# A minibinder on the strand edge of SecB

The binder covered an edge strand of preprotein translocase subunit SecB from Bacteroides, along with neighbouring loops and a short helix. It had 69 residues and brought its own third strand alongside that edge. Every structure and outcome here came from computation, and no binding was measured at the bench.

Target sequence: MAKTVPVNIKISLLNLTETLYRFNYDYDYSTIKPDDLKVDFIHSFKSDQEKGEFGVEVKARYKSAHDNCVLAELGVYTNFRIDPFSAFIKMETEKGFETNLPDALEHLCEINVGALRGIFFTKLKGTPLEKYLIPLIPMNAIISPANIKKEE

Starting binder: MSEIEELLEILKEVLEEAKKEGLEPVGPYKIKAFEFKDKKKKPLLLVQVFKDPDGKKFIKVIVLRFYLN

Co-folded model of the target and the binder:
């Protein structure tokens, strides 16, 4: 029977920043149906070993599937201090970096997306997009993209 | 295949932004379709890694596409 050994790291939220927001006021929203909406997420993970800092940014774009027009976009950046940093991130020159603690990375991503969802909710109040919530994201796919074959 | 072409347009935007910040791509991009329960269409995943020229900082960018409903 396998036994997990606890790893003690300290995680501090250093800042939370709205990196961008735009809303397309010129679009004819009367043409938008729920099946015509799509959401793109652009996640950026920034590792700074010297400072012991790990940043997570997500940009979410609501788009019309009819014409691929960006209807609204919000970016949110959360920066964390992680001590000791090497217990969390393993630097690899060919692949960038990977985490030794995928559950901790998932937690940081959930904090970031939770902030995005809350801020977007506030921004979209009173707009034609108010009723559309940011979908749940399969964090495993984000955290462990190493399951993707190298040759492809 | 218009969905993959749309993801590649996002990748072009990311590459241009990375270039303005002095970042270099690390290896080729990867695209994967995966199963996500209760979804009519398979979400698509695109991954690209960047580094600064000195190798002190790394950025991993992941693009996901979802359909509402």
């Amino acid at each position: 029977m396998a036994k997990t050994v606890p790893v003690n790291i300290k995680i501090s939220l250093l800042n939370l920043t709205e990196t961008l927001y735009r809303f397309n006021y010129d679009y004819d929203y009367s043409t938008i149906k729920p099946d015509d909406l799509k959401v793109d997420f652009i996640h950026s993970f920034k590792s700074d070993q010297e400072k012991g800092e790990f940043g997570v940014e997500v940009k979410a774009r609501y788009k019309s599937a009819h014409d691929n027009c960006v209807l609204a976009e919000l970016g949110v950046y959360t920066n964390f201090r992680i001590d000791p940093f090497s217990a969390f991130i393993k630097m690899e020159t060919e692949k960038g970096f990977e985490t030794n603690l995928p559950d901790a990375l998932e937690h940081l991503c959930e904090i970031n997306v939770g902030a995005l969802r809350g801020i977007f909710f506030t921004k979209l109040k009173g707009t034609p997009l108010e009723k559309y919530l940011i979908p749940l994201i399969p964090m495993n796919a984000i955290i462990s993209p190493a399951n993707i074959k190298k040759e492809e | 295949m218009s969905e993959i072409e749309e993801l590649l347009e996002i990748l072009k935007e990311v590459l241009e932004e990375a270039k303005k910040e002095g970042l270099e791509p690390v290896g080729p991009y990867k695209i994967k379709a995966f199963e996500f329960k209760d979804k009519k269409k398979k979400p698509l995943l695109l991954v690209q890694v960047f580094k600064d020229p000195d190798g002190k900082k790394f950025i991993k960018v992941i693009v996901l596409r979802f359909y509402l409903n």

Each trial made one or two swaps in the parent, the best design up to that point.

## 1. E6Y+F36L

With E6Y+F36L, predicted binding stayed about the same. In the binder's helix, Glu6 had formed a salt bridge with target Lys38, whereas tyrosine hydrogen-bonded to target Asp40 and Lys63. In a binder loop, Leu36 only grazed target Pro138, where phenylalanine had rested. The parent was kept.

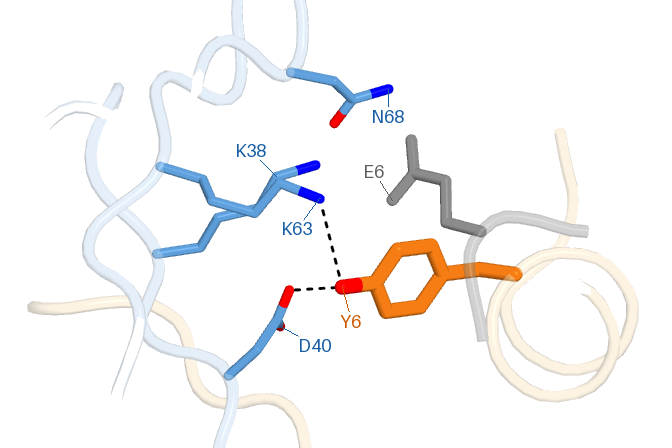
E6Y near target Lys38, Asp40 and Lys63, with the old side chain gray, the new one orange and target residues blue. Dashes in these pictures mark polar contacts in a single prediction; only those that persist from model to model count as bonds in the text.

## 2. K30R

K30R was predicted to bind much like the parent and was set aside. Neither positive side chain at this position on the binder's first strand made lasting contact with the target.

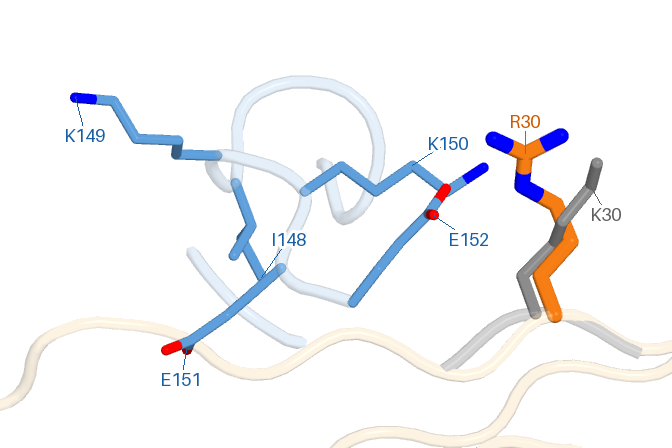
K30R with target residues Ile148 to Glu152.

## 3. K32L

K32L left predicted binding essentially unchanged. On the same binder strand, leucine settled against target Pro145, where lysine had made no stable contact. That added hydrophobic contact did not displace the parent.

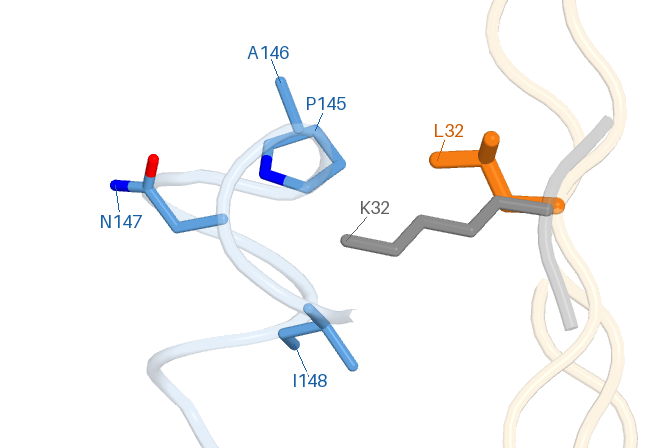
K32L with target Pro145, Ala146, Asn147 and Ile148.

## 4. F34M

F34M made no real difference to predicted binding. The binder's loop residue Phe34 had lain against target Pro138 and Ala141, and methionine held neither contact, suggesting that they contributed little. Phenylalanine stayed.

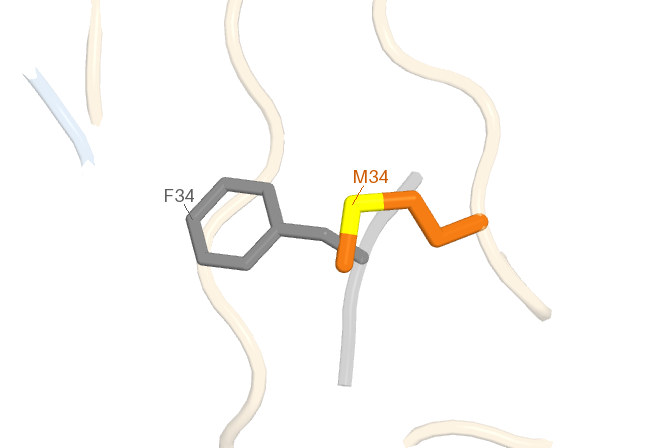
F34M with the old binder laid onto the new pose and no target residue close enough to draw.

## 5. R65L

R65L was predicted to bind far better and became the parent. Arg65, on the binder's third strand, had formed a salt bridge with target Asp40, but close to the like charges of target Lys38 and Lys63. Leucine instead packed against target Phe41 and Pro135 and made a backbone hydrogen bond with target Val39, a job previously done by binder Phe66.

The strand had apparently slipped by one residue, and binder Ile59 replaced Lys60 as the backbone partner of target Phe45. Side chains alternate between the faces of a strand, so this shift turned binder positions 59, 61, 63 and 65 toward the target's hydrophobic side. The gain plausibly came from that fit and from relieving charge repulsion.

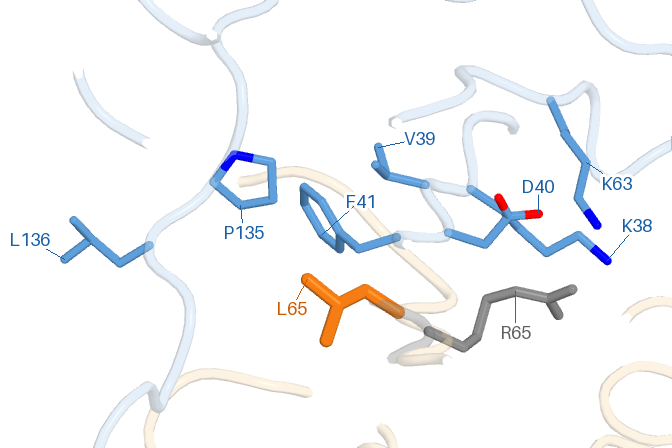
R65L with target Lys38, Val39, Asp40, Phe41, Lys63 and Pro135.

## 6. V49I+I59E

The pair V49I+I59E was predicted to bind worse and was dropped. Binder Ile59 had paired with the backbone of target Phe45 and packed against that ring and target Phe97. Glutamate turned to target Ser44 and Lys46, while binder Lys60 reclaimed Phe45. On the binder's second strand, Val49 had leaned on target Gly96, which isoleucine only brushed. A charge would suit the aromatic patch poorly, but this trial could not separate the swaps.

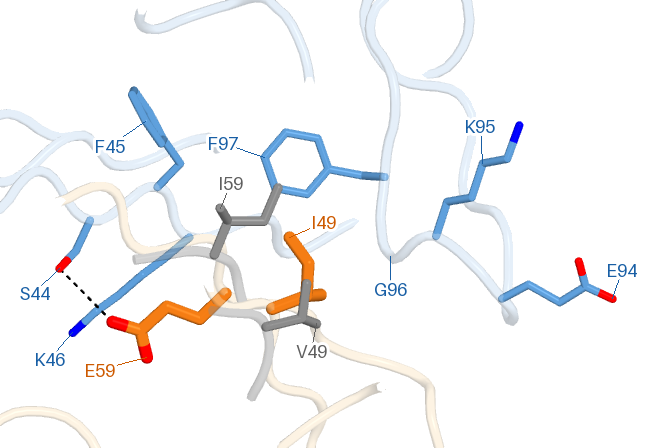
V49I+I59E with target Ser44, Phe45, Lys46, Gly96 and Phe97.

## 7. I31N

Predicted binding was worse with I31N, so the parent stood. Neither residue at this first-strand position held the target, although binder Phe34 lost touch with target Pro138. The contacts offered little explanation; perhaps isoleucine supported the binder's own fold.

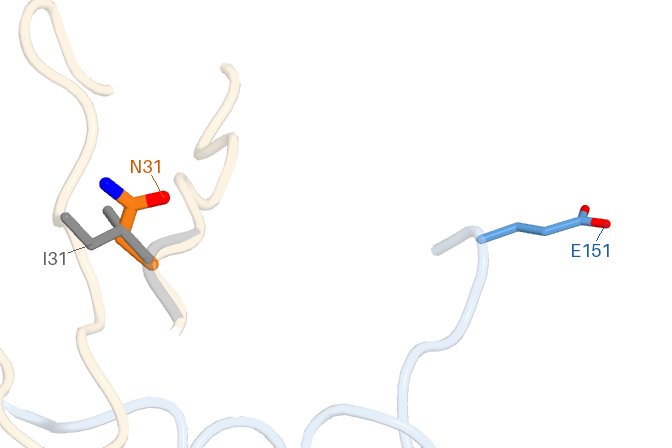
I31N with target Glu151.

## 8. I10E

I10E was predicted to bind far worse and was discarded. From the binder's helix, Ile10 had packed against target Asp40 and Ile42. Glutamate gained salt bridges to target Arg61 and Lys63, but lost Ile42 and put a negative charge beside Asp40. Repulsion and lost hydrophobic packing probably outweighed the new bridges.

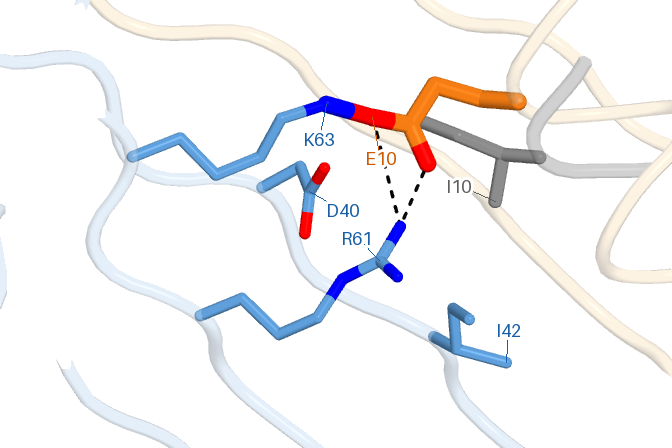
I10E with target Asp40, Ile42, Arg61 and Lys63.

## 9. F58W

F58W came out level with the parent in predicted binding. Phe58, early in the binder's third strand, had rested on target Lys46. Tryptophan reached target Met91, Thr93 and Gly96 and made a backbone hydrogen bond with target Ser47. These contacts brought no net advantage, and the swap was not kept.

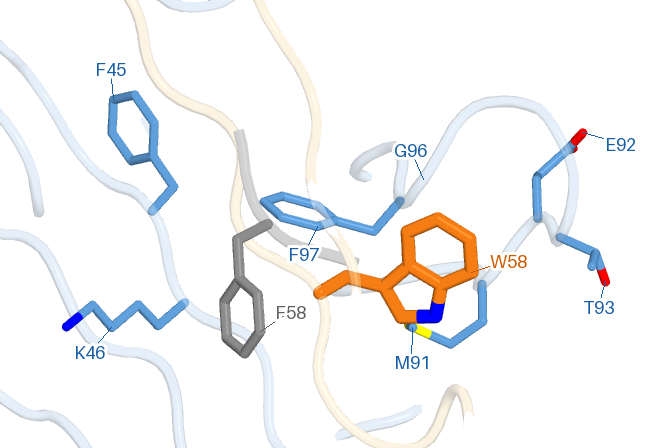
F58W with target Lys46, Met91, Thr93 and Gly96.

## 10. E6S+N69A

Together, E6S+N69A were predicted to bind worse, and neither was retained. Binder Glu6 had bridged target Lys38 and Lys63, and the short serine lost both bridges. At the binder's tail, Asn69 had skimmed target Pro34, whereas alanine sat against target Asp35. Losing polar partners for the lysines may have mattered, since even Tyr6 had reached Lys63, but neither swap was tested alone.

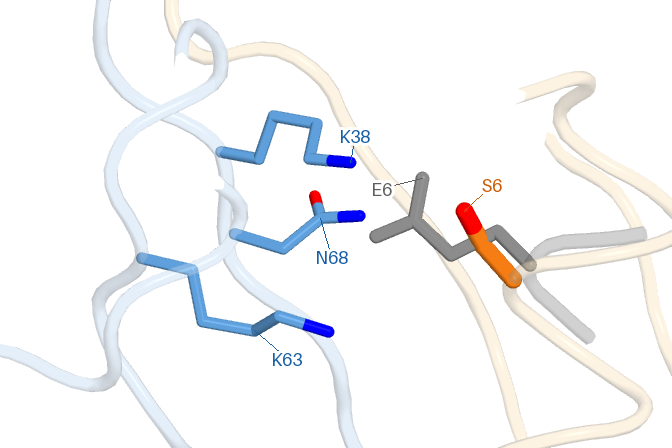
E6S with target Lys38, Lys63 and Asn68.

## 11. V63Y

V63Y was predicted to bind far better, making it the new parent. Val63, midway along the binder's third strand, had offered just a backbone hydrogen bond to target Phe41. Tyrosine kept that bond, packed against target Phe41, His43, Ile137 and Ile142, and hydrogen-bonded to His43. A large ring with a polar group seemed to fill space that valine had left empty.

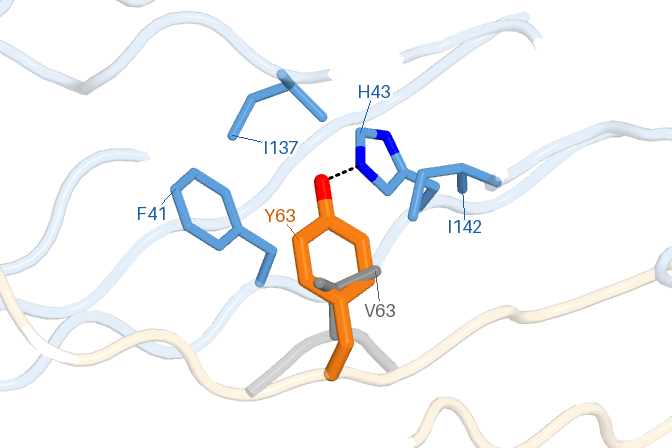
V63Y with target Phe41, His43, Ile137 and Ile142.

## 12. V49I

On its own, V49I was predicted to bind about as well as the parent, which remained in place. The binder's isoleucine leaned on target Lys95, which valine had scarcely reached. Although the parent had since changed, this pointed to I59E as the likelier culprit in trial 6.

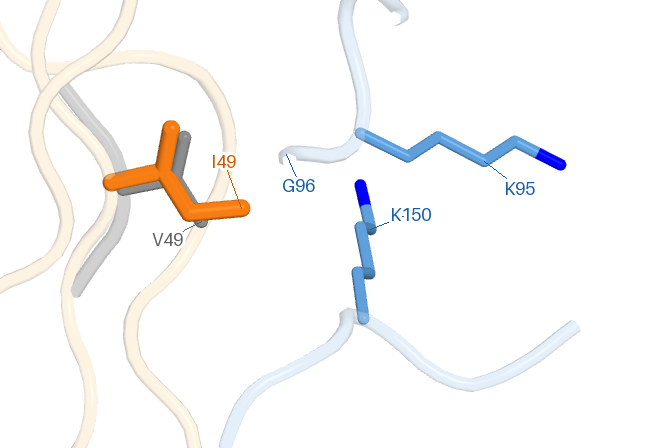
V49I with target Lys95, Gly96 and Lys150.

## 13. L15E+F58V

L15E+F58V was predicted to bind better, and both swaps were carried forward. Position 15 in the binder's helix had no lasting target contact as leucine or glutamate. At binder position 58, valine rested on target Lys46 as phenylalanine had. Glutamate generally suits exposed helices and valine favors strands, but the contacts did not explain the gain, and neither swap could be credited alone.

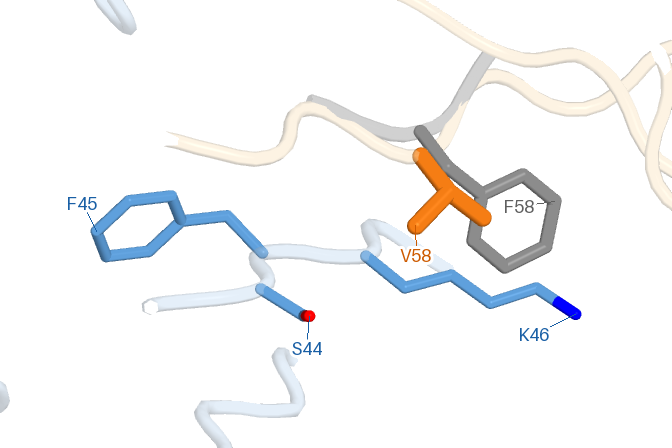
F58V with target Ser44, Phe45 and Lys46.

## 14. V61N

With V61N, the design was predicted to bind far worse, and valine stayed. In the binder's third strand, Val61 had paired with the backbone of target His43 and packed against target Ile142. Asparagine lost both interactions, and the binder's second strand lost contacts with target Ile142 and Pro145. A polar residue that forms strands poorly had probably unsettled the middle of the interface.

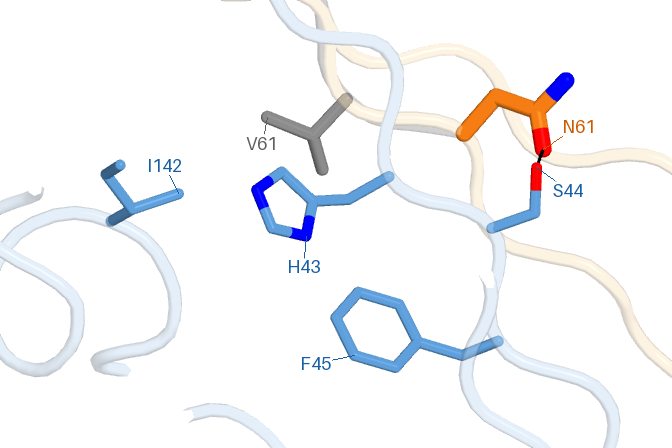
V61N with target His43, Ser44, Phe45 and Ile142.

## 15. F66I

F66I had no clear effect on predicted binding and was not adopted. Binder Phe66, late in the third strand, had lain along target Lys38. Isoleucine made only glancing contact with that lysine and target Leu37, apparently at little cost.

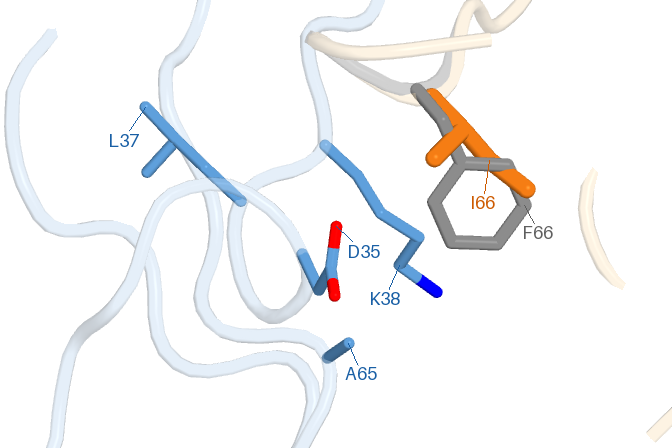
F66I with target Asp35, Leu37, Lys38 and Ala65.

## 16. F66Q

F66Q was predicted to bind on a par with the parent, so phenylalanine remained. The binder's glutamine lay along target Lys38 as the ring had. With aromatic, branched and polar side chains all tolerated, this position appeared undemanding.

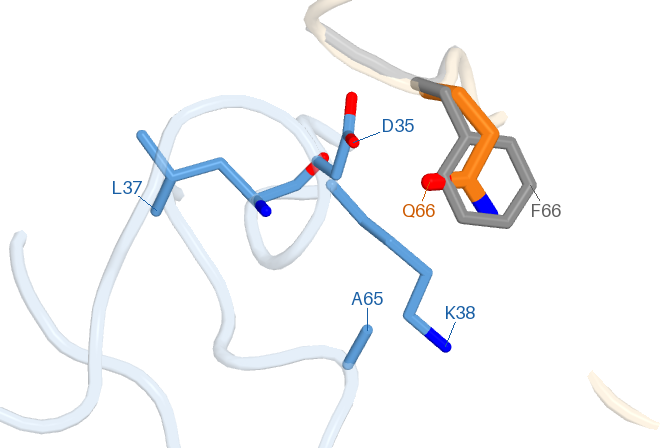
F66Q with target Asp35, Leu37, Lys38 and Ala65.

## 17. K30Y+L65F

Predicted binding held steady with K30Y+L65F, and the parent was retained. Binder position 30 again made no lasting target contact. Binder Phe65 preserved leucine's backbone bond to target Val39 and its packing on target Phe41, and also reached target Pro135. This site seemed to accept either hydrophobic shape.

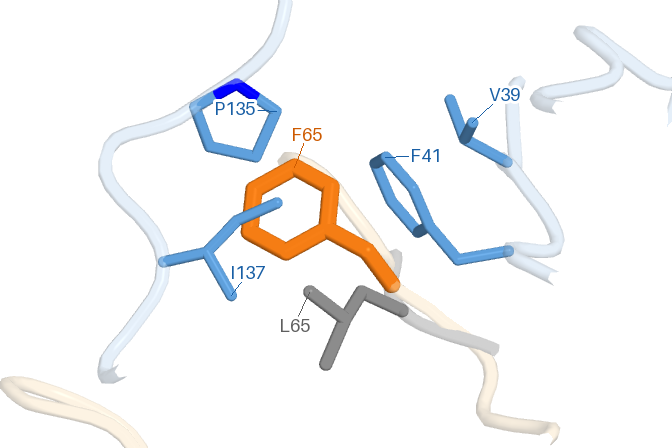
L65F with target Val39, Phe41, Pro135 and Ile137.

## 18. Y63W

Y63W was predicted to bind much as the parent did and was not kept. The binder's tryptophan no longer packed against target His43, but still hydrogen-bonded to it and contacted target Phe41, Ile137 and Ile142. Either large aromatic evidently fitted.

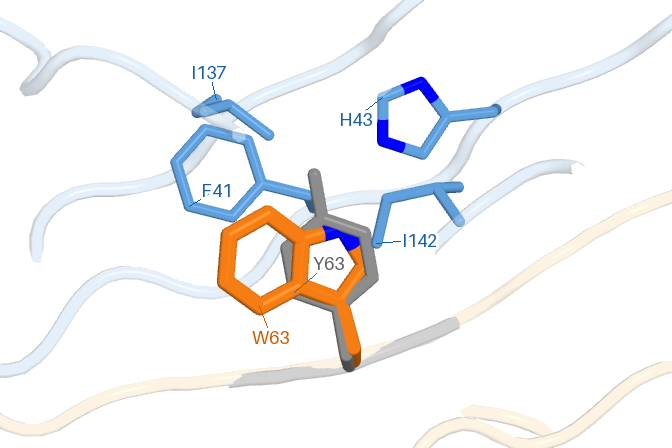
Y63W with target Phe41, His43, Ile137 and Ile142.

## What this target wanted

The best design carried L15E+F58V+V63Y+R65L. It was predicted to bind far better than the start, with a confidently modelled interface.

Final binder: MSEIEELLEILKEVEEEAKKEGLEPVGPYKIKAFEFKDKKKKPLLLVQVFKDPDGKKVIKVIYLLFYLN

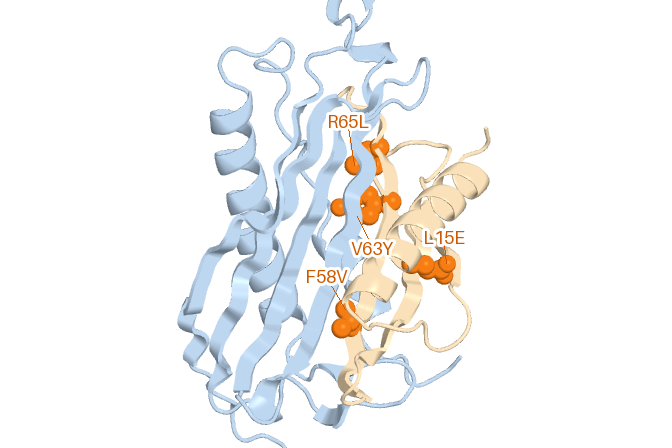
The final complex, with the target pale blue, the binder pale orange and side chains that differ from the start as orange spheres.

The predictions favored a binder strand paired along the target's edge, with binder positions 59, 61, 63 and 65 bonded to the backbones of target Phe45, His43, Phe41 and Val39. Their side chains did best as isoleucine at 59, valine at 61, tyrosine or tryptophan at 63, and leucine or phenylalanine at 65. From the binder's helix, the predictions favored hydrophobic Ile10 over target Ile42 and, more tentatively, a long polar residue at position 6 near target Lys38 and Lys63.

The binder residues to avoid were arginine at 65, asparagine at 61 or 31, and glutamate at 10 and probably 59. Binder positions 30, 32, 34, 49 and 66 tolerated change. Extra contacts around the rim did little for predicted binding, which responded most to well-fitted hydrophobic side chains along the paired strands.